# Designing an antibody Fv against a PhoU domain-containing protein

The target was a PhoU domain-containing protein from a marine sediment metagenome.

Target sequence: MAGNTRGKLKEHLEGIHRNFDWVLDHVSKSLTLIDDKKPDLSEALLSLGQAVEELDKLTKEIYLKI

Starting Fv, numbered sequentially along each chain: VH: QVQLVQSGAEVKKPGSSVKVSCKASGYIFSVYYISWVRQAPGQGLEWIGGILQLKNIINYNAKFQGRVTITVDKSTTTAYMELSSLRSEDTAVYFCARSKNLISVGGFDVWGQGTTVTVSS VL: DIQMTQSPSSLSASVGDRVTITCKASQSIDMNLAWYQQKPGKAPKFLIYAIAFLYSGVPDRFSGSGSGTDFTLTISSLQPEDFATYFCQQYRSLPLTFGQGTKLEIK

The two are predicted to dock like this:
Amino acid sequence: MAGNTRGKLKEHLEGIHRNFDWVLDHVSKSLTLIDDKKPDLSEALLSLGQAVEELDKLTKEIYLKI
Amino acid sequence: QVQLVQSGAEVKKPGSSVKVSCKASGYIFSVYYISWVRQAPGQGLEWIGGILQLKNIINYNAKFQGRVTITVDKSTTTAYMELSSLRSEDTAVYFCARSKNLISVGGFDVWGQGTTVTVSS
Amino acid sequence: DIQMTQSPSSLSASVGDRVTITCKASQSIDMNLAWYQQKPGKAPKFLIYAIAFLYSGVPDRFSGSGSGTDFTLTISSLQPEDFATYFCQQYRSLPLTFGQGTKLEIK
Repeated sequence: MAGNTRGKLKEHLEGIHRNFDWVLDHVSKSLTLIDDKKPDLSEALLSLGQAVEELDKLTKEIYLKI
Repeated sequence: QVQLVQSGAEVKKPGSSVKVSCKASGYIFSVYYISWVRQAPGQGLEWIGGILQLKNIINYNAKFQGRVTITVDKSTTTAYMELSSLRSEDTAVYFCARSKNLISVGGFDVWGQGTTVTVSS
Repeated sequence: DIQMTQSPSSLSASVGDRVTITCKASQSIDMNLAWYQQKPGKAPKFLIYAIAFLYSGVPDRFSGSGSGTDFTLTISSLQPEDFATYFCQQYRSLPLTFGQGTKLEIK
């Protein structure tokens, strides 16, 4: 892969990763607002957060291969 | 603002116990793994153990051979680490630290300020 | 237990130098590697996670690389505030383990 293309691809993957970090930040803040008062909603948000972490893991794996 | 604030320095005699507190604020305490790490003078970092309150998971480093107890108080969002049968080699700065990841162990993105524990006769 | 071995144990460098610090794991830790900076009397500061990802607020003169068992922290142009002790850490399996540290001193 050409050096300029590889560098641009890395920049976009870094962006995807930052966006996932922002999503997880919002999940964490939402869980803070609930503060254990709505267990079913907390569990749903945790499941969402875990799914995003798995997607972000894939993003980081791709980044590290290129 | 995410913060971990620890209890003050302690001077202890060999054979006694110490209990260090770590007050968490600015995030939901129960869904992040919180760990204890110590550092003897002039030396590296040693993981003692950690707790994830949501799932009632507690893990200890076998090196501490049942001398350590990690607990939490959800009502005050405070973690505790108690080390018993103290020896002079337990002299260290004790840190609490939070894992970056939700529910799982990760790198430690937030650290307490440290608590100096001195064990001397 | 996974042993983490850093080299060198210490090094001296001047402002503006390029510095590399290495970390070797006794078995594969996948991508589960973090780097920390610690100044005397202070808690460690999170620098890098997942081998190469800079934590928020960390200057881009810091970079990480490696795979499997062999990892490198690089500071491209050393600044006065970078003189500190650096630790690597694996978070692949319990017990969590740290490298013994690399003290970076002003020449």

All structures and binding effects described here were computed, not measured.

## Candidate 1

The first replacements were heavy-chain Y32→N / light-chain F53→W. The tyrosine had hydrogen-bonded to target S28, while the phenylalanine lay against target H17, K60, Y63 and L64.

The candidate ranked worse than the starting design. N32 made no lasting contact, and W53 traded target L64 for E14. Either loss could have outweighed a new salt bridge from heavy-chain K74 to target D35.

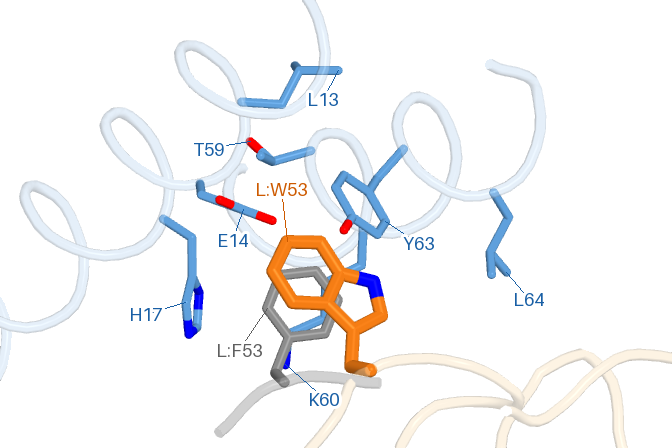
Light-chain F53→W, with the old side chain gray, the new one orange, and target residues including E14, H17, K60, Y63 and L64 blue. Only one of the repeated predictions is pictured each time, with dashes for its possible hydrogen bonds; the text goes by what most predictions agree on, which may be fewer bonds.

## Candidate 2

Heavy-chain I28→A / light-chain M31→I changed an isoleucine resting on target L31 and T32, and a methionine spanning target K57, K60, E61 and L64.

This pair came out ahead in the prediction and became the running best. A28 only grazed target S28 and T32, while I31 kept target E61 and L64. The thinner contacts did not explain the gain, though isoleucine may cost less to hold still than flexible methionine.

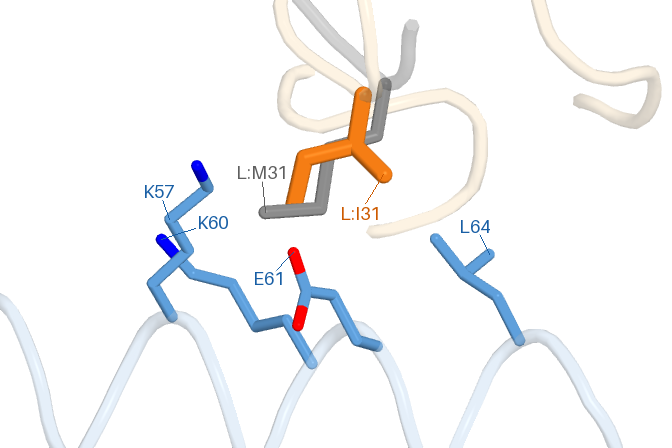
Light-chain M31→I beside target K57, K60, E61 and L64.

## Candidate 3

Next came heavy-chain I103→F / light-chain I51→T. I103 had touched target L46 and Q50, and I51 had touched target L64.

The design fell behind the running best. F103 reached target V27, L31, L46 and G49, and T51 stayed on target L64. The ring may have fitted awkwardly, or polar threonine may have been a poorer partner for leucine.

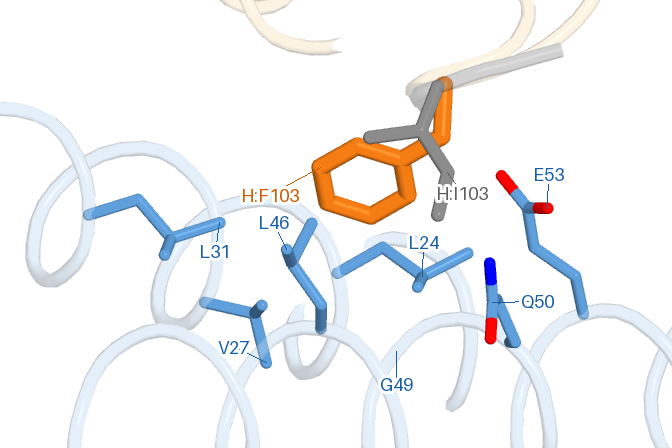
Heavy-chain I103→F among target V27, L31, L46, G49 and Q50.

## Candidate 4

Light-chain Y49→H / A50→P / A52→L altered a stretch around the start of CDR-L2. Framework residue Y49 had leaned on target H17 and hydrogen-bonded to it, A50 had met target K60, and A52 had brushed target L64.

These replacements ranked worse. H49 merely skimmed target K60, P50 and L52 found no stable partners, and light-chain F53 lost target L64. Losing the tyrosine's contacts probably hurt, and proline may have distorted the loop.

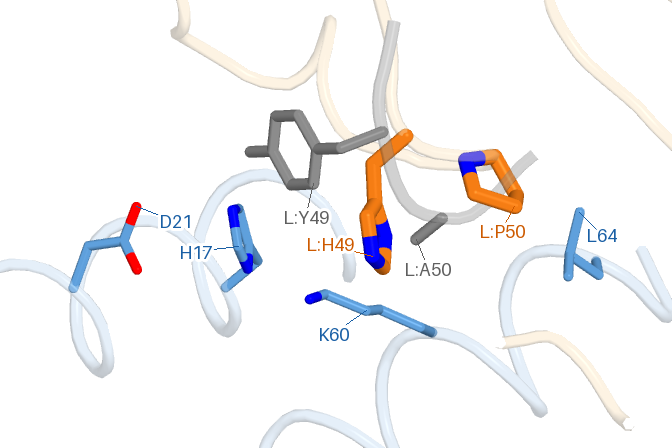
Light-chain Y49→H / A50→P near target H17, D21, K60 and L64.

## Candidate 5

This candidate carried heavy-chain L102→G / light-chain F53→Q. L102 had contacted target V27 and S28 and made a backbone hydrogen bond to target E53. F53 had covered target H17, K60, Y63 and L64.

It ranked far worse, and the antibody could not be placed reliably on the target. Removing a hydrophobic side chain from each chain plausibly left too little to anchor it.

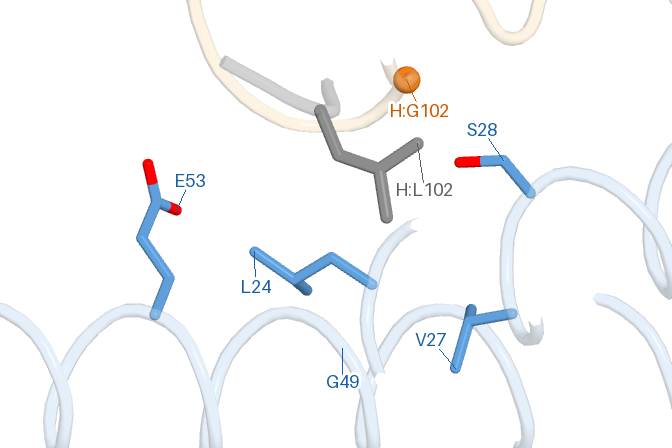
Heavy-chain L102→G with target L24, V27, S28, G49 and E53.

## Candidate 6

Light-chain I31→V / Y49→W shortened the isoleucine on target E61 and L64 and enlarged the ring hydrogen-bonded to target H17.

The prediction put it far behind. V31 retained only target L64, and W49 touched target H17 and K60 without the hydrogen bond. Light-chain D30 also lost its salt bridge to target K57, and light-chain F53 lost target L64, suggesting a wider shift in how the chain sat.

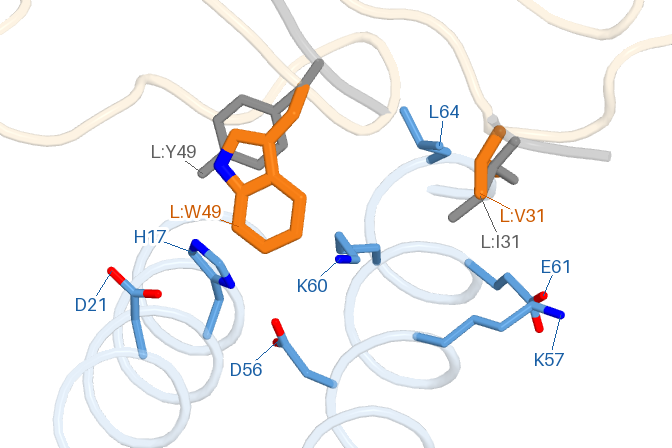
Light-chain I31→V / Y49→W facing target H17, K57, K60, E61 and L64.

## Candidate 7

The replacements were heavy-chain A28→S and light-chain D30→W / R92→E. A28 had grazed target S28 and T32, D30 had paired with target K57 near the like-charged E61, and R92 had lacked a regular partner.

The combination ranked worse. S28 and E92 engaged the target no more than their predecessors. W30 lay against target K57 and E61, hydrogen-bonding to the latter, but the salt bridge was gone and light-chain F53 lost target L64. Those losses may have dominated.

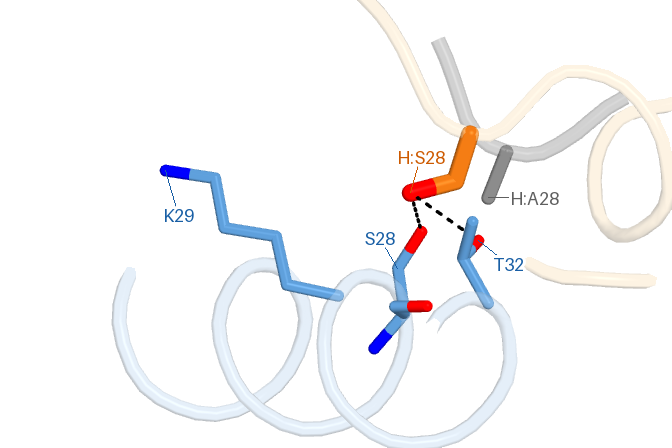
Heavy-chain A28→S beside target S28, K29 and T32.

## Candidate 8

Heavy-chain L54→K / K55→R changed neighbours in CDR-H2. Both had made only glancing contact with target L46, and L54 also with target D36.

The candidate ranked better, and both replacements were carried forward. K54 formed a salt bridge with target D36, hydrogen-bonded to target S42 and rested on target L46. R55 paired with target E43. Long, positive side chains seemed to suit this acidic patch.

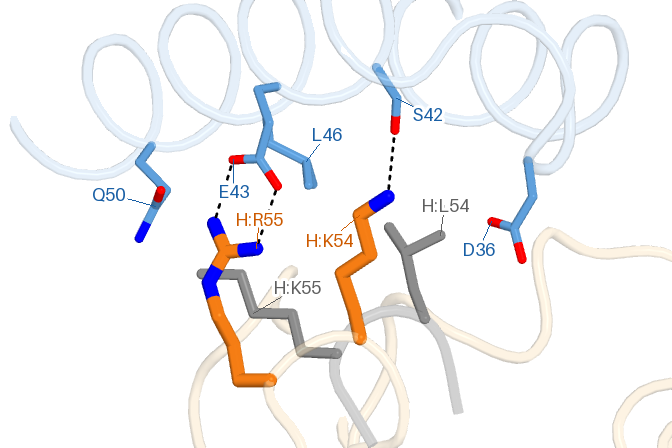
Heavy-chain L54→K / K55→R with target D36, S42, E43 and L46.

## Candidate 9

Heavy-chain I34→T / I103→A came with light-chain N32→D. Of the old residues, only I103 had consistently touched the target, at L46 and Q50.

The trio came out ahead and joined the running best. A103 kept target L46, T34 had no steady partner, and D32 gained a salt bridge to target K57. That charge pair was a plausible benefit, even with light-chain R92 now near the same lysine, but its effect was not isolated.

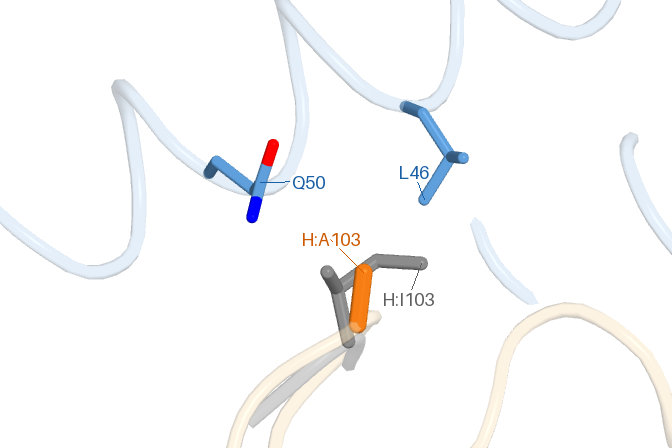
Heavy-chain I103→A next to target L46 and Q50.

## Candidate 10

Heavy-chain Y32→F and light-chain Y49→V / F53→I replaced three aromatics. Y32 had hydrogen-bonded to target S28, and Y49 by now to target H17 and D21. F53 still covered target H17, K60, Y63 and L64.

The result ranked worse. Lacking a hydroxyl, F32 only brushed target S28, while V49 lost steady contact and I53 missed target L64. Both the hydrogen bonds and the reach of the rings may have mattered.

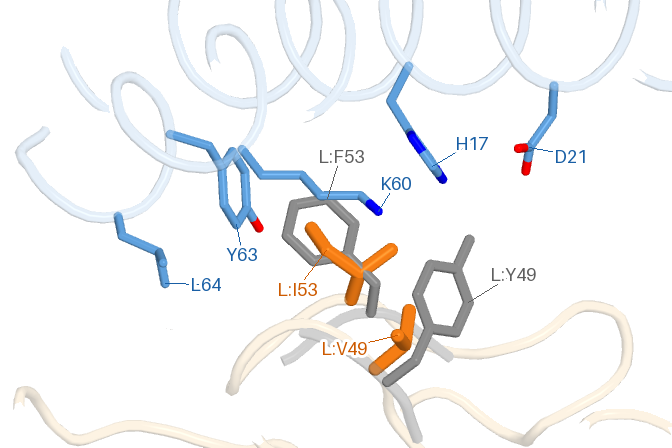
Light-chain Y49→V / F53→I near target H17, D21, K60, Y63 and L64.

## Candidate 11

Heavy-chain V31→Y / K54→S / L102→S touched every heavy-chain CDR. V31 had sat on target L46, K54 had engaged target D36 and S42, and L102 had lain against target G49 and E53.

This candidate came out far behind. Y31 added contacts, including a hydrogen bond to target D36, but S54 lost the salt bridge and S102 kept only its backbone bond to target E53. Light-chain Y49 also lost target D21. New hydrogen bonds, here and elsewhere, apparently could not compensate.

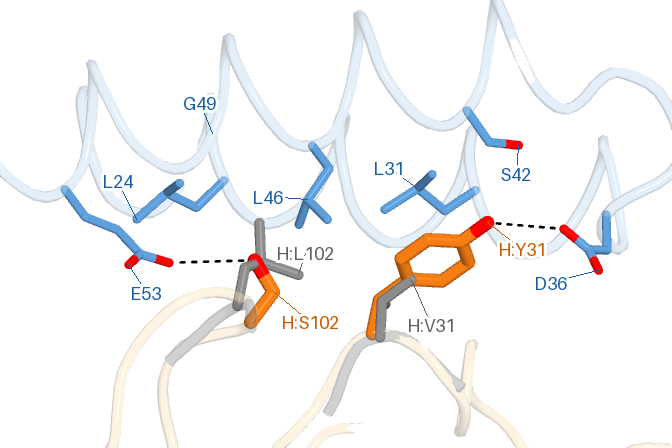
Heavy-chain V31→Y / L102→S among target L31, D36, S42, L46, G49 and E53.

## Candidate 12

Before heavy-chain K54→R / K100→N / N101→H, K54 had bonded to target D36 and S42, K100 had formed a salt bridge with target D21, and N101 had rested on target E53.

The ranking hardly moved, and the running best stayed. R54 kept target S42 and switched its salt bridge to target E43, while N100 and H101 only skimmed target E53. The D21 salt bridge thus appeared dispensable, unless another replacement masked its loss.

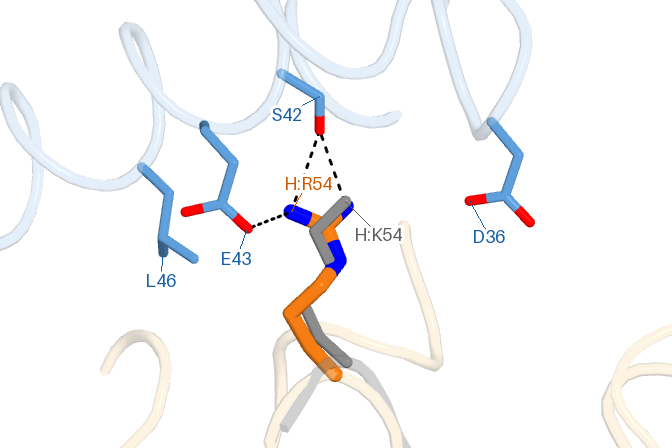
Heavy-chain K54→R beside target D36, S42, E43 and L46.

## Candidate 13

Heavy-chain A28→Y was paired with light-chain F53→Q. In the running best, A28 touched target L31 and made a backbone hydrogen bond to target T32. F53 lay across target H17, K60, Y63 and L64.

The pair ranked far worse. Y28 added hydrogen bonds to target D36 and the backbone of target D35, but Q53 held only target K60. Both candidates containing this glutamine fared very poorly, which pointed to the missing ring without proving it responsible.

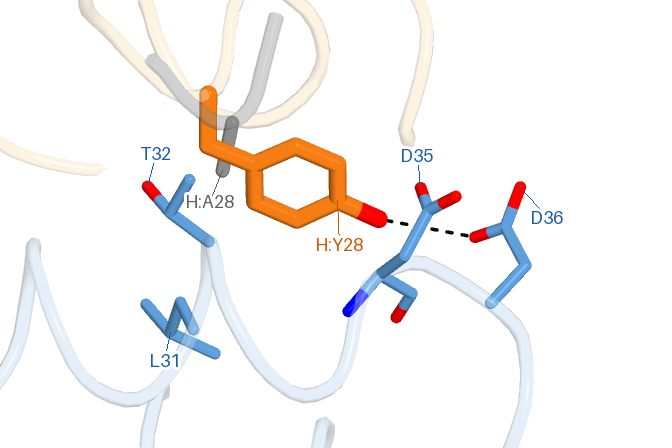
Heavy-chain A28→Y with target L31, T32, D35 and D36.

## Candidate 14

Heavy-chain A28→S and light-chain Y49→H / F53→T revisited the alanine on target L31 and T32, the tyrosine on target H17 and D21, and the phenylalanine on target H17, K60, Y63 and L64.

The prediction placed this set behind. Serine preserved the alanine's contacts, H49 hydrogen-bonded to target K60 instead of the tyrosine's partners, and T53 lost target Y63 and L64. The light-chain replacements were the likelier cause.

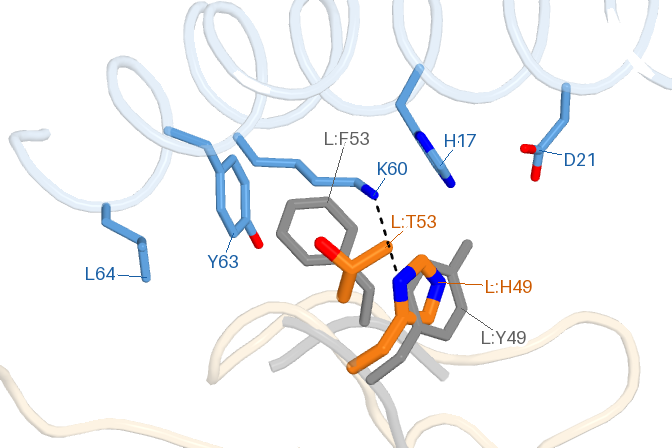
Light-chain Y49→H / F53→T facing target H17, D21, K60, Y63 and L64.

## Candidate 15

Heavy-chain Y27→F / light-chain A50→V changed a tyrosine in faint contact with target T32 and an alanine set against target K60.

The design ranked far worse. Both positions kept their contacts, but light-chain D30 lost its salt bridge to target K57, and light-chain I31 lost target K57 and E61. Valine's extra bulk may have nudged the neighbouring loop away.

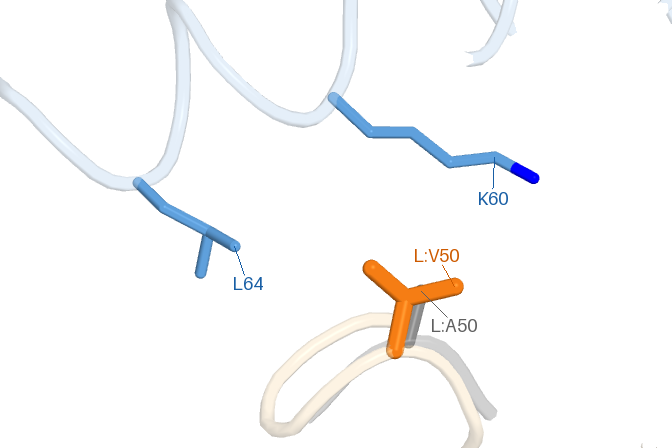
Light-chain A50→V next to target K60 and L64.

## Candidate 16

In heavy-chain N101→E / light-chain I31→F, the asparagine had touched target E53, and the isoleucine target K57, E61 and L64.

The candidate finished about level and was not adopted. Both new residues kept those partners, although light-chain D30 and D32 lost their salt bridges to target K57 and light-chain A50 left target K60. The contacts did not explain why this cost so little.

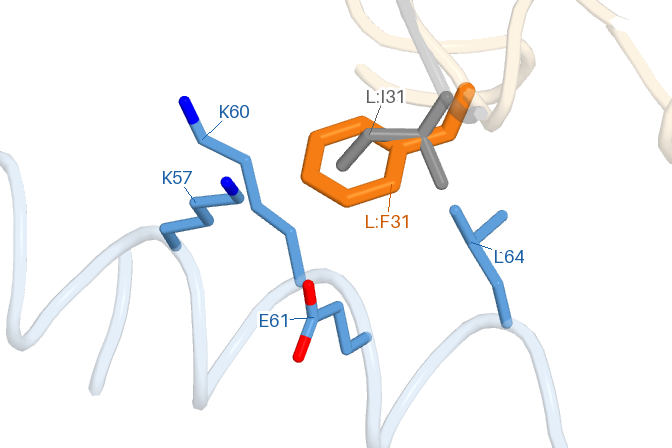
Light-chain I31→F beside target K57, K60, E61 and L64.

## The final design

Candidate 9 was the overall best, ranking far better than the start with a confidently predicted interface. It carried heavy-chain I28→A / I34→T / L54→K / K55→R / I103→A and light-chain M31→I / N32→D.

Final sequence: VH: QVQLVQSGAEVKKPGSSVKVSCKASGYAFSVYYTSWVRQAPGQGLEWIGGILQKRNIINYNAKFQGRVTITVDKSTTTAYMELSSLRSEDTAVYFCARSKNLASVGGFDVWGQGTTVTVSS VL: DIQMTQSPSSLSASVGDRVTITCKASQSIDIDLAWYQQKPGKAPKFLIYAIAFLYSGVPDRFSGSGSGTDFTLTISSLQPEDFATYFCQQYRSLPLTFGQGTKLEIK

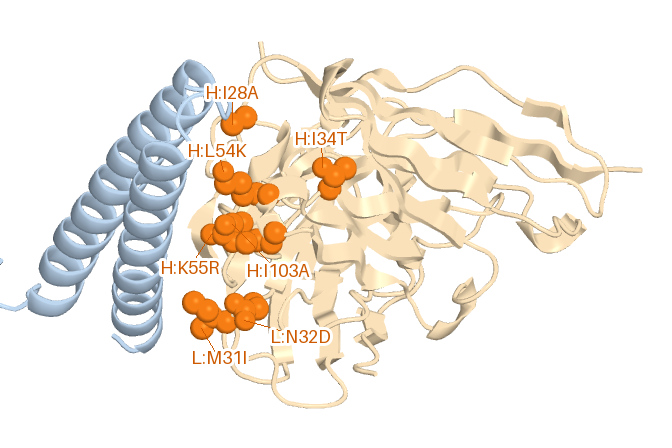
The final complex, with the target pale blue, the binder pale orange and side chains that differ from the start as orange spheres.

## What this target wanted from a binder

Replacements always came in groups, so each position's preference remained an inference.

On the light chain, the predictions favored F53 across target H17, K60, Y63 and L64, with Y49 hydrogen-bonding to target H17 and D21. Every candidate that replaced either fell behind, even with another aromatic. They also favored a small residue at position 50 and hydrophobic side chains at 31 and 51 against target L64. Aspartates at 30 and 32 complemented target K57, though those salt bridges did not appear essential.

On the heavy chain, the predictions favored positive residues at 54 and 55 facing target D36 and E43, leucine at 102 against target G49 and E53, and a tyrosine at 32 bonding to target S28. Alanine sufficed at 28 and 103, while 100 and 101 seemed tolerant.

The predictions argued against glycine or serine at heavy-chain 102, glutamine at light-chain 53 and extra bulk at light-chain 50. Aromatics at heavy-chain 28, 31 or 103 reached more of the target, yet appeared only in candidates that ranked worse, so added contact alone was a poor guide to predicted binding.